Researcher: The target is the IMS import disulfide relay-system CHCH-CHCH-like Cx9C domain-containing protein from Rhizophagus.

Target sequence: MESTLEFVIKHCSTQLELYQRCIENNPKERYNCQKEKNELSKCSEDNNPLLKQIKEQCNEIIQAFEKCLNENETNPEKYCISLLRDLYDCTENVAAKINKKGK

Starting nanobody: QVQLVESGGGLVQAGGSLRLSCAASGRTSSLLAFGWFRQAPGKEREFVAVVMWRSGSTDYAHSVKGRFTISRDNAKNTVYLQMNSLKPEDTAVYYCAVTDGGVSLYGLPYWGQGTQVTVSS

A model of the two together, with the target as the first chain:
């Protein structure tokens, strides 16, 4: 079974490479790479129903987690770990539903 | 890209212990968190434990608190799961997951291939 990141590596390699290079050039300022991130997200969602459903169903948690990461040097790390667990729960639940339907 | 290799699984008697390892290689400069998940036959994959890579903060599923301990070795890019007081209910394939803080789409992790843990009664 192909993981979501294996899919991205295989099918959206150009967008992934551009995003990787942008992050490497902007290691502390990942907002500078929002365009590249959006292009990767679009490629991934257009070509992978699971990623599209994760974005649609888990958006609030994704946004909260990303905000927590952006504030990470002065913010309580235990708070971000809770959001990461919520994100894991949301994405695994979406994957489970799609796997049952795609059977 | 991050590659994950789990090891340490096997067959053990109830009440026994095992220690799982997961080593990350490849693009490891921006690792954020390591986690362990497990999937028993016929069940959905479930969260077990997570450690935040820089701070060392941890969290656990309720079913394993007090019995399992996640730890890290930053120099080796390796995370461990010490499993004590094992029960037959802990029988599952255990997966390592790592969240990359840089090139992580929606916070989705890279997954290992899994290591089997079988706890006999």
């Amino acid at each position: 079974m192909e993981s979501t990141l294996e899919f991205v590596i295989k099918h959206c390699s150009t967008q992934l490479e551009l995003y990787q290079r942008c992050i490497e050039n902007n290691p502390k300022e990942r907002y500078n790479c929002q365009k590249e991130k959006n292009e990767l997200s679009k490629c991934s969602e257009d070509n992978n129903p699971l990623l599209k459903q994760i974005k649609e169903q888990c958006n609030e948690i994704i946004q909260a987690f990303e905000k927590c990461l952006n504030e990470n040097e002065t913010n309580p790390e235990k708070y971000c770990i809770s959001l990461l667990r919520d994100l894991y729960d949301c994405t695994e639940n979406v994957a489970a539903k799609i796997n049952k339907k795609g059977k | 890209q991050v590659q994950l290799v789990e090891s340490g699984g096997g067959l053990v008697q109830a009440g026994g212990s095992l220690r799982l390892s997961c080593a990350a290689s490849g693009r490891t400069s921006s690792l954020l968190a390591f986690g362990w998940f497990r999937q028993a036959p016929g069940k959905e994959r479930e969260f077990v434990a997570v450690v935040m890579w820089r701070s060392g903060s941890t969290d656990y599923a309720h079913s394993v608190k007090g019995r399992f301990t996640i730890s890290r070795d930053n120099a080796k890019n390796t995370v461990y799961l010490q499993m004590n007081s094992l029960k037959p209910e802990d029988t599952a394939v255990y997966y390592c997951a790592v969240t990359d803080g840089g090139v992580s789409l929606y916070g989705l992790p890279y997954w290992g291939q899994g290591t089997q843990v079988t706890v006999s009664s």

Modeller: All structures and binding outcomes here are predictions from modelled complexes, not measurements.

Researcher: Numbering the nanobody sequentially, what does L105I in CDR3 do? Leu105 rests on target Ser41 and Leu51.

Modeller: It is predicted to be neutral, so the start remains our template. Ile105 lies against target Leu5, Val8 and Leu40 instead, apparently trading one hydrophobic contact patch for another.

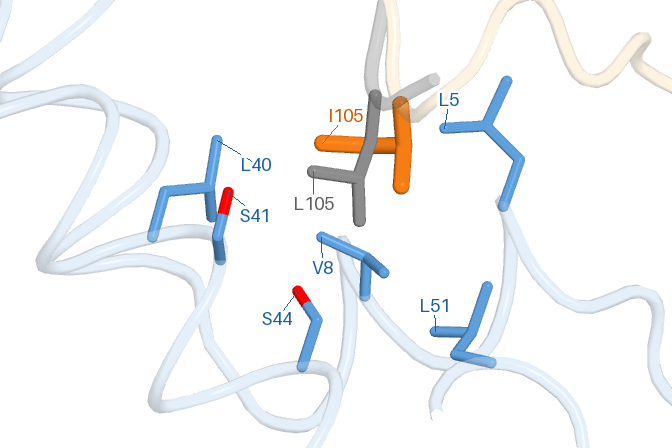
L105I near target Leu5, Val8, Leu40, Ser41 and Leu51, with the old side chain gray, the new orange and the target blue. Here and below, any dashes link polar atoms that lie close in one sampled model; the text goes by what most predictions agree on, which may be fewer bonds.

Researcher: And S55T in CDR2, where serine grazes target Glu77?

Modeller: That design is predicted to bind more weakly. Threonine packs against Glu77, but binder Arg27 nears the like-charged target Arg21 and binder Phe47 leaves target Tyr88, which may outweigh the gain.

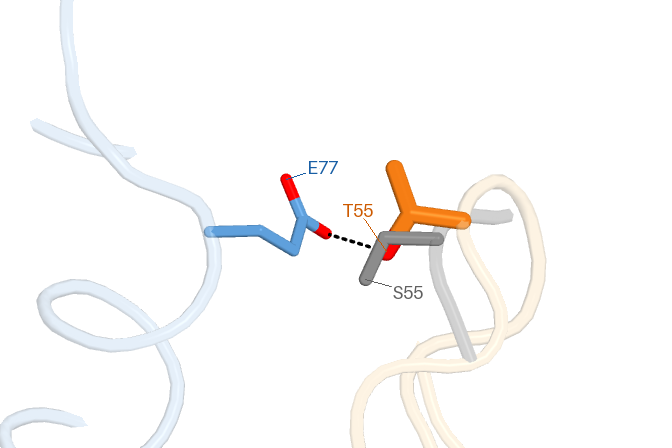
S55T beside target Glu77.

Researcher: What about L32R+S55E+L108R? Leu32 in CDR1 contacts target Phe65 and Leu69, Ser55 skims Glu77, and Leu108 in CDR3 meets Ile54 and Thr91.

Modeller: The set is predicted to destabilize the complex severely, and no reliable pose emerges. Charges on hydrophobic patches and an acid beside Glu77 are all plausible causes.

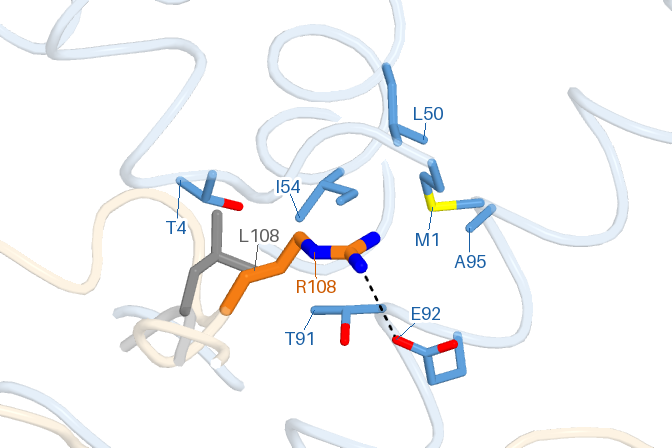
L108R near target Thr4, Ile54, Thr91 and Glu92.

Researcher: Tyr106 in CDR3 hydrogen-bonds to target Glu45 and leans on Lys55 and Ile62. How does Y106D fare?

Modeller: It is predicted to be strongly deleterious, with no dependable binding arrangement. Aspartate removes the ring and probably repels Glu45.

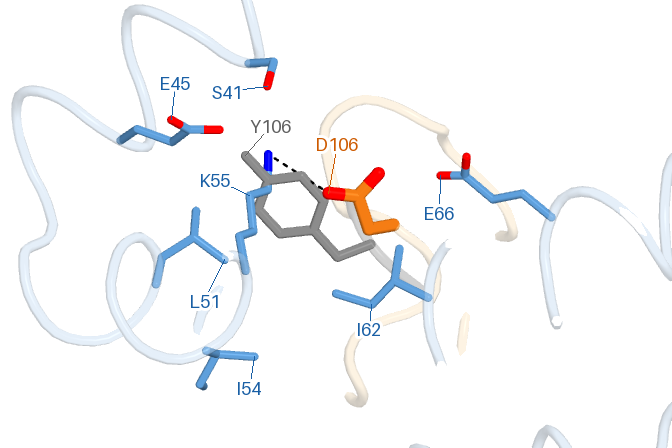
Y106D near target Glu45, Lys55 and Ile62.

Researcher: Take G101W+L105I+P109W, all in CDR3. Gly101's backbone bonds to target Arg30, Leu105 sits on Ser41 and Leu51, and Pro109 brushes Leu5 and Tyr88.

Modeller: This design is predicted to bind more tightly and becomes the template. The pose shifts: Trp101 covers target Ile23, Arg30 and Leu69, Trp109 reaches Leu84, and Ile105 makes only light contact. Since L105I alone was neutral, the added aromatic surface is a likely explanation, though neither tryptophan is isolated.

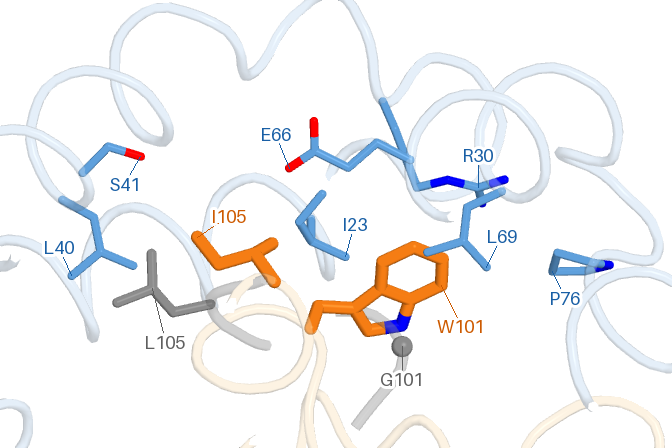
L105I and G101W with target Ile23, Arg30, Leu40, Ser41 and Leu69.

Researcher: Next is M52Y+G102F. Met52 in CDR2 contacts target Ile81, while Gly102 in CDR3 hardly reaches Leu16, Tyr19 and Leu40.

Modeller: Predicted binding is essentially unchanged. Tyr52 adds target Leu69, Pro76 and a bond to Cys80's backbone, and Phe102 meets Ile9, Tyr19, Leu40 and Ser41. Lost hydrogen bonds to target Gln20 may cancel these gains.

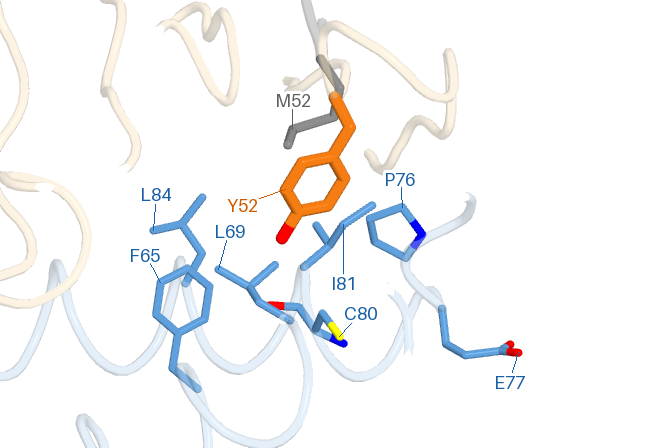
M52Y among target Leu69, Pro76, Cys80 and Ile81.

Researcher: And W101P+I105G+W109G? Trp101 covers target Ile23, Arg30 and Leu69, Ile105 skims residues including Leu40, and Trp109 rests on Leu84.

Modeller: Far weaker binding is predicted, without a trustworthy pose. Stripping so much hydrophobic surface and changing backbone flexibility probably unseats CDR3.

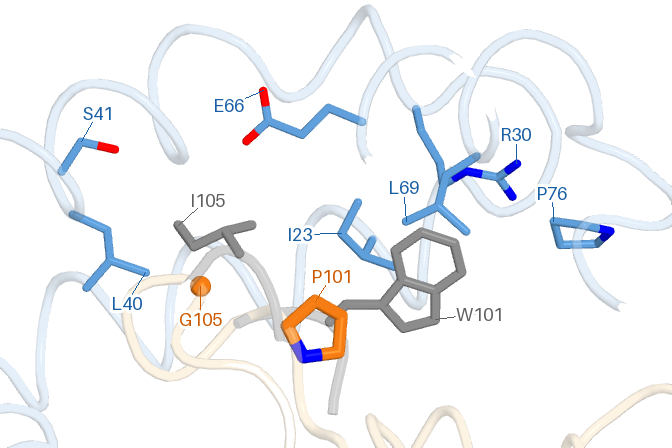
W101P and I105G overlaid on the template's pose, near target Ile23, Arg30, Leu40 and Leu69.

Researcher: Tyr110 in CDR3 lies on target Leu5 and Ile9. What does Y110F do?

Modeller: The swap is predicted to be neutral. Phenylalanine keeps both contacts, suggesting the hydroxyl is dispensable.

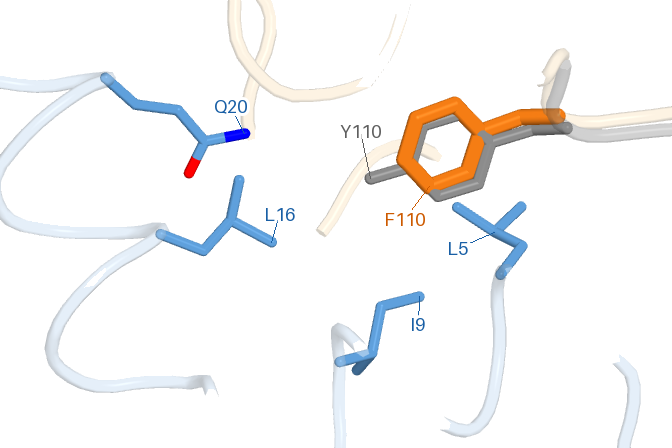
Y110F against target Leu5 and Ile9.

Researcher: How about T99L+W101L+W109F? Thr99 in CDR3 grazes target Leu84, Trp109 packs there, and Trp101 spans Ile23, Arg30 and Leu69.

Modeller: Together they are predicted to destabilize the complex greatly. Leu99 contacts target Phe65 and Leu84, and Phe109 adds Tyr88, but Leu101 misses Leu69. The smaller replacements for tryptophan may fit poorly, or Leu99 may crowd the loop.

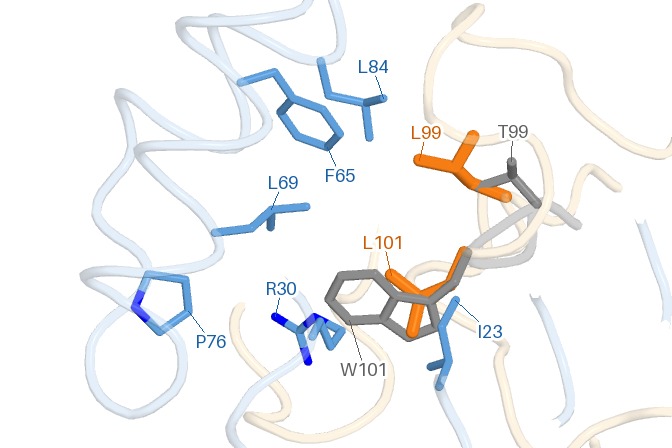
W101L and T99L near target Ile23, Arg30, Phe65, Leu69 and Leu84.

Researcher: Consider D59G+D100A. Asp59 in CDR2 touches target Ile81 and forms a salt bridge with Arg85; Asp100 in CDR3 hydrogen-bonds to Gln20.

Modeller: The pair is predicted to be beneficial, giving a new template. Both polar links disappear, while binder Trp101 gains a backbone bond to target Gln20 and Ile105 meets Glu66. Perhaps CDR3 settles better, or shedding acids lowers the cost of displacing water; the contacts don't settle it.

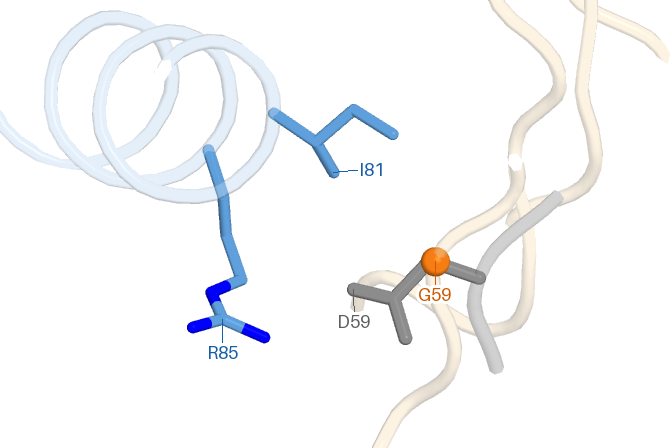
D59G beside target Ile81 and Arg85.

Researcher: What of G102Q+Y110K? Gly102 lightly touches target Leu16, Tyr19 and Leu40, and Tyr110 covers Leu5 and Ile9.

Modeller: The design is predicted to bind much more weakly. Gln102 packs on glycine's neighbours and bonds to target Gln20, but binder Arg27 loses its own bond there, and Lys110 keeps only Leu5. A charge on that hydrophobic patch may be costly.

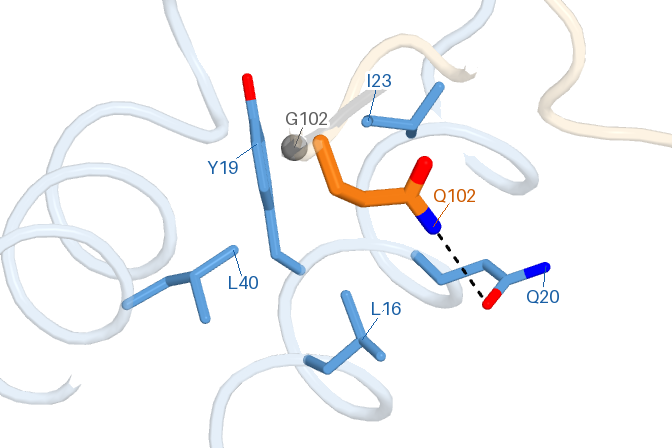
G102Q among target Leu16, Tyr19, Gln20 and Leu40.

Researcher: And T58R+Y110N? Thr58 in CDR2 skirts target Lys78 and Ile81, with Tyr110 again on Leu5 and Ile9.

Modeller: The predicted effect is neutral. Arg58 stays peripheral and Asn110 retains only Leu5, so neither the ring nor the Ile9 contact seems essential.

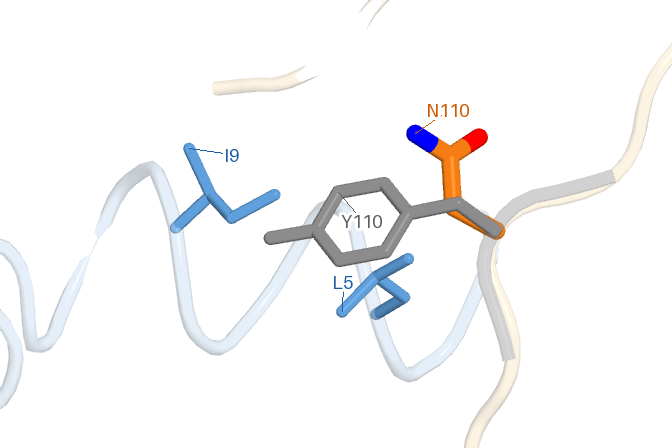
Y110N near target Leu5 and Ile9.

Researcher: In S29N+S104W, Ser29 of CDR1 starts hydrogen-bonded to target Glu24, and Ser104 of CDR3 just reaches Phe65 and Leu87. What happens?

Modeller: Binding is predicted to stay about level. Trp104 nestles against target Ile62, Phe65, Glu66 and Leu87, but Asn29 drops the hydrogen bond and binder Arg54 loses its bond to target Pro27's backbone, possibly offsetting the packing.

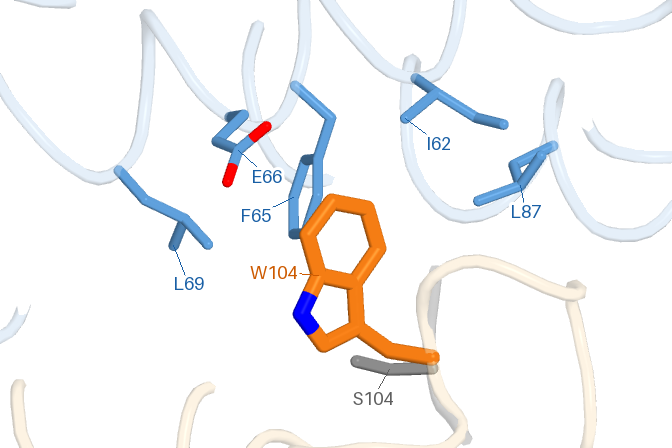
S104W among target Ile62, Phe65, Glu66 and Leu87.

Researcher: What about W101G+S104P? Trp101 bonds through its backbone to target Gln20 and covers Ile23, Arg30 and Leu69; Ser104 grazes Phe65 and Leu87.

Modeller: These swaps are predicted to be highly deleterious. The pose moves, Gly101 has only a backbone bond to target Tyr19, and Pro104 finds no lasting partner. Losing the large ring probably hurts, though proline may also distort the loop.

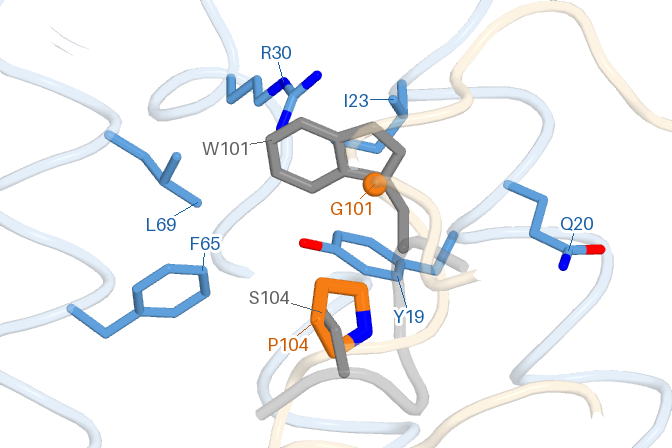
W101G and S104P near target Tyr19, Gln20, Ile23, Arg30 and Phe65.

Researcher: Then S57G+S104L+Y110K? Ser57 in CDR2 contacts target Glu77, Ser104 brushes Phe65 and Leu87, and Tyr110 sits on Leu5 and Ile9.

Modeller: A large destabilization is predicted. Leu104 packs on Phe65, but Gly57 loosens from Glu77, Lys110 misses Ile9, and binder Trp101 loses its bond to target Gln20. Lys110 recurs in poor designs, making it suspect, though it never appears alone.

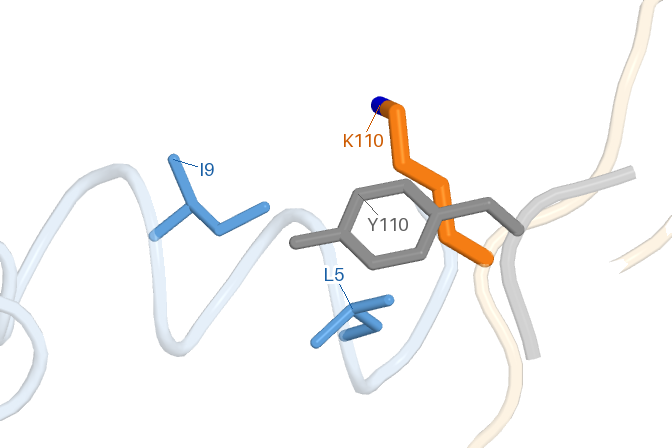
Y110K near target Leu5 and Ile9.

Researcher: How does T58N+W101F+Y110M compare? Thr58 skims target Lys78 and Ile81, Trp101 engages Gln20, Ile23, Arg30 and Leu69, and Tyr110 meets Leu5 and Ile9.

Modeller: It is predicted to bind more weakly. Asn58 stays marginal, Met110 loses Ile9, and Phe101 loses Leu69. Other swaps at 58 and 110 were tolerated, so the smaller ring at 101 seems the likeliest cause.

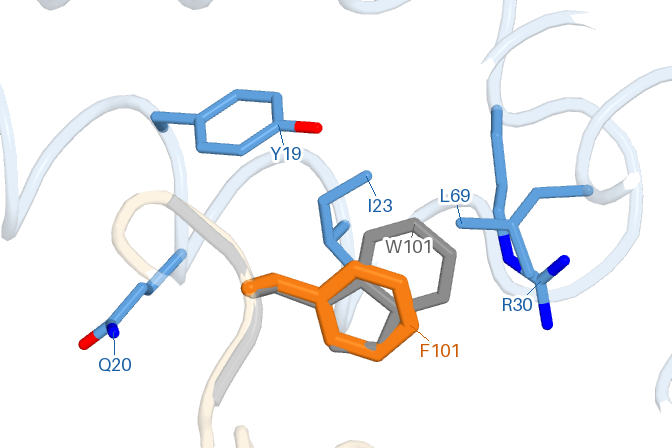
W101F near target Gln20, Ile23, Arg30 and Leu69.

Researcher: And Y106W? Tyr106 now lies against target Ser44, Glu45, Leu51 and Ile54, hydrogen-bonding to Glu45 and, through its backbone, Thr91.

Modeller: The swap is predicted to stabilize the complex and is kept. Trp106 preserves those interactions and extends to target Val8, Leu40 and Ser41. Its larger ring probably fills the site better while still donating a hydrogen bond.

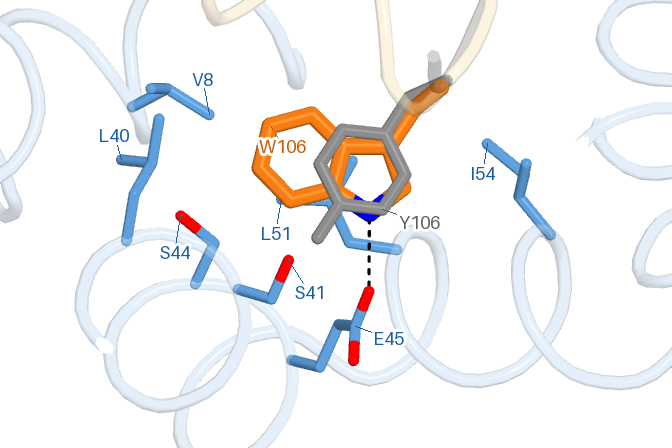
Y106W among target Val8, Leu40, Ser41, Ser44, Glu45, Leu51 and Ile54.

Researcher: Which design comes out best overall?

Modeller: That one, carrying D59G+D100A+G101W+L105I+Y106W+P109W. It is predicted to bind far more tightly than the start, with a confidently modelled interface.

Final sequence: QVQLVESGGGLVQAGGSLRLSCAASGRTSSLLAFGWFRQAPGKEREFVAVVMWRSGSTGYAHSVKGRFTISRDNAKNTVYLQMNSLKPEDTAVYYCAVTAWGVSIWGLWYWGQGTQVTVSS

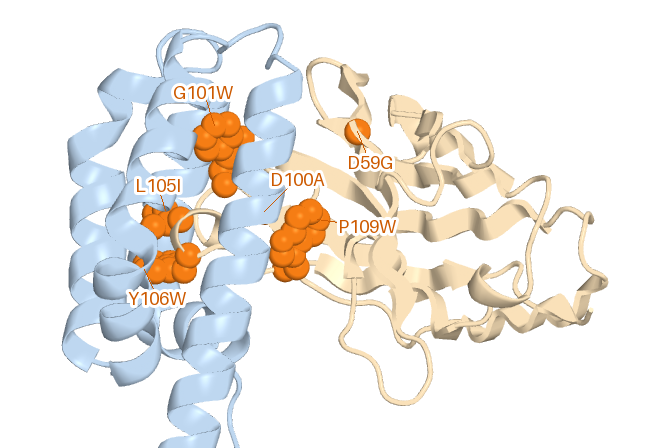
The final complex, with the target pale blue, the binder pale orange and the changed side chains as orange spheres.

Researcher: So what does this target want from a binder?

Modeller: The predictions favor large aromatic CDR3 side chains against its helices. The clearest case is tryptophan at 106, combining hydrophobic packing with a bond to target Glu45. They also favor tryptophan at 101, spanning target Ile23, Arg30 and Leu69, and at 109, on Leu84, although that evidence comes from combined swaps.

Around these, binder Leu32 covers target Phe65 and Leu69, Leu108 meets Thr4 and Leu5, and the polar Arg27, Ser29 and Ser30 engage Glu24. Binder positions 59 and 100 do well with small, uncharged residues, and 110 tolerates phenylalanine or asparagine.

The predictions disfavor aspartate at 106, threonine at 55 and, less certainly, smaller residues at 101, lysine at 110 and arginines replacing the interface leucines. Extra bulk at 52, 102 or 104 brings no predicted gain in the combinations tried, where existing hydrogen bonds are also lost.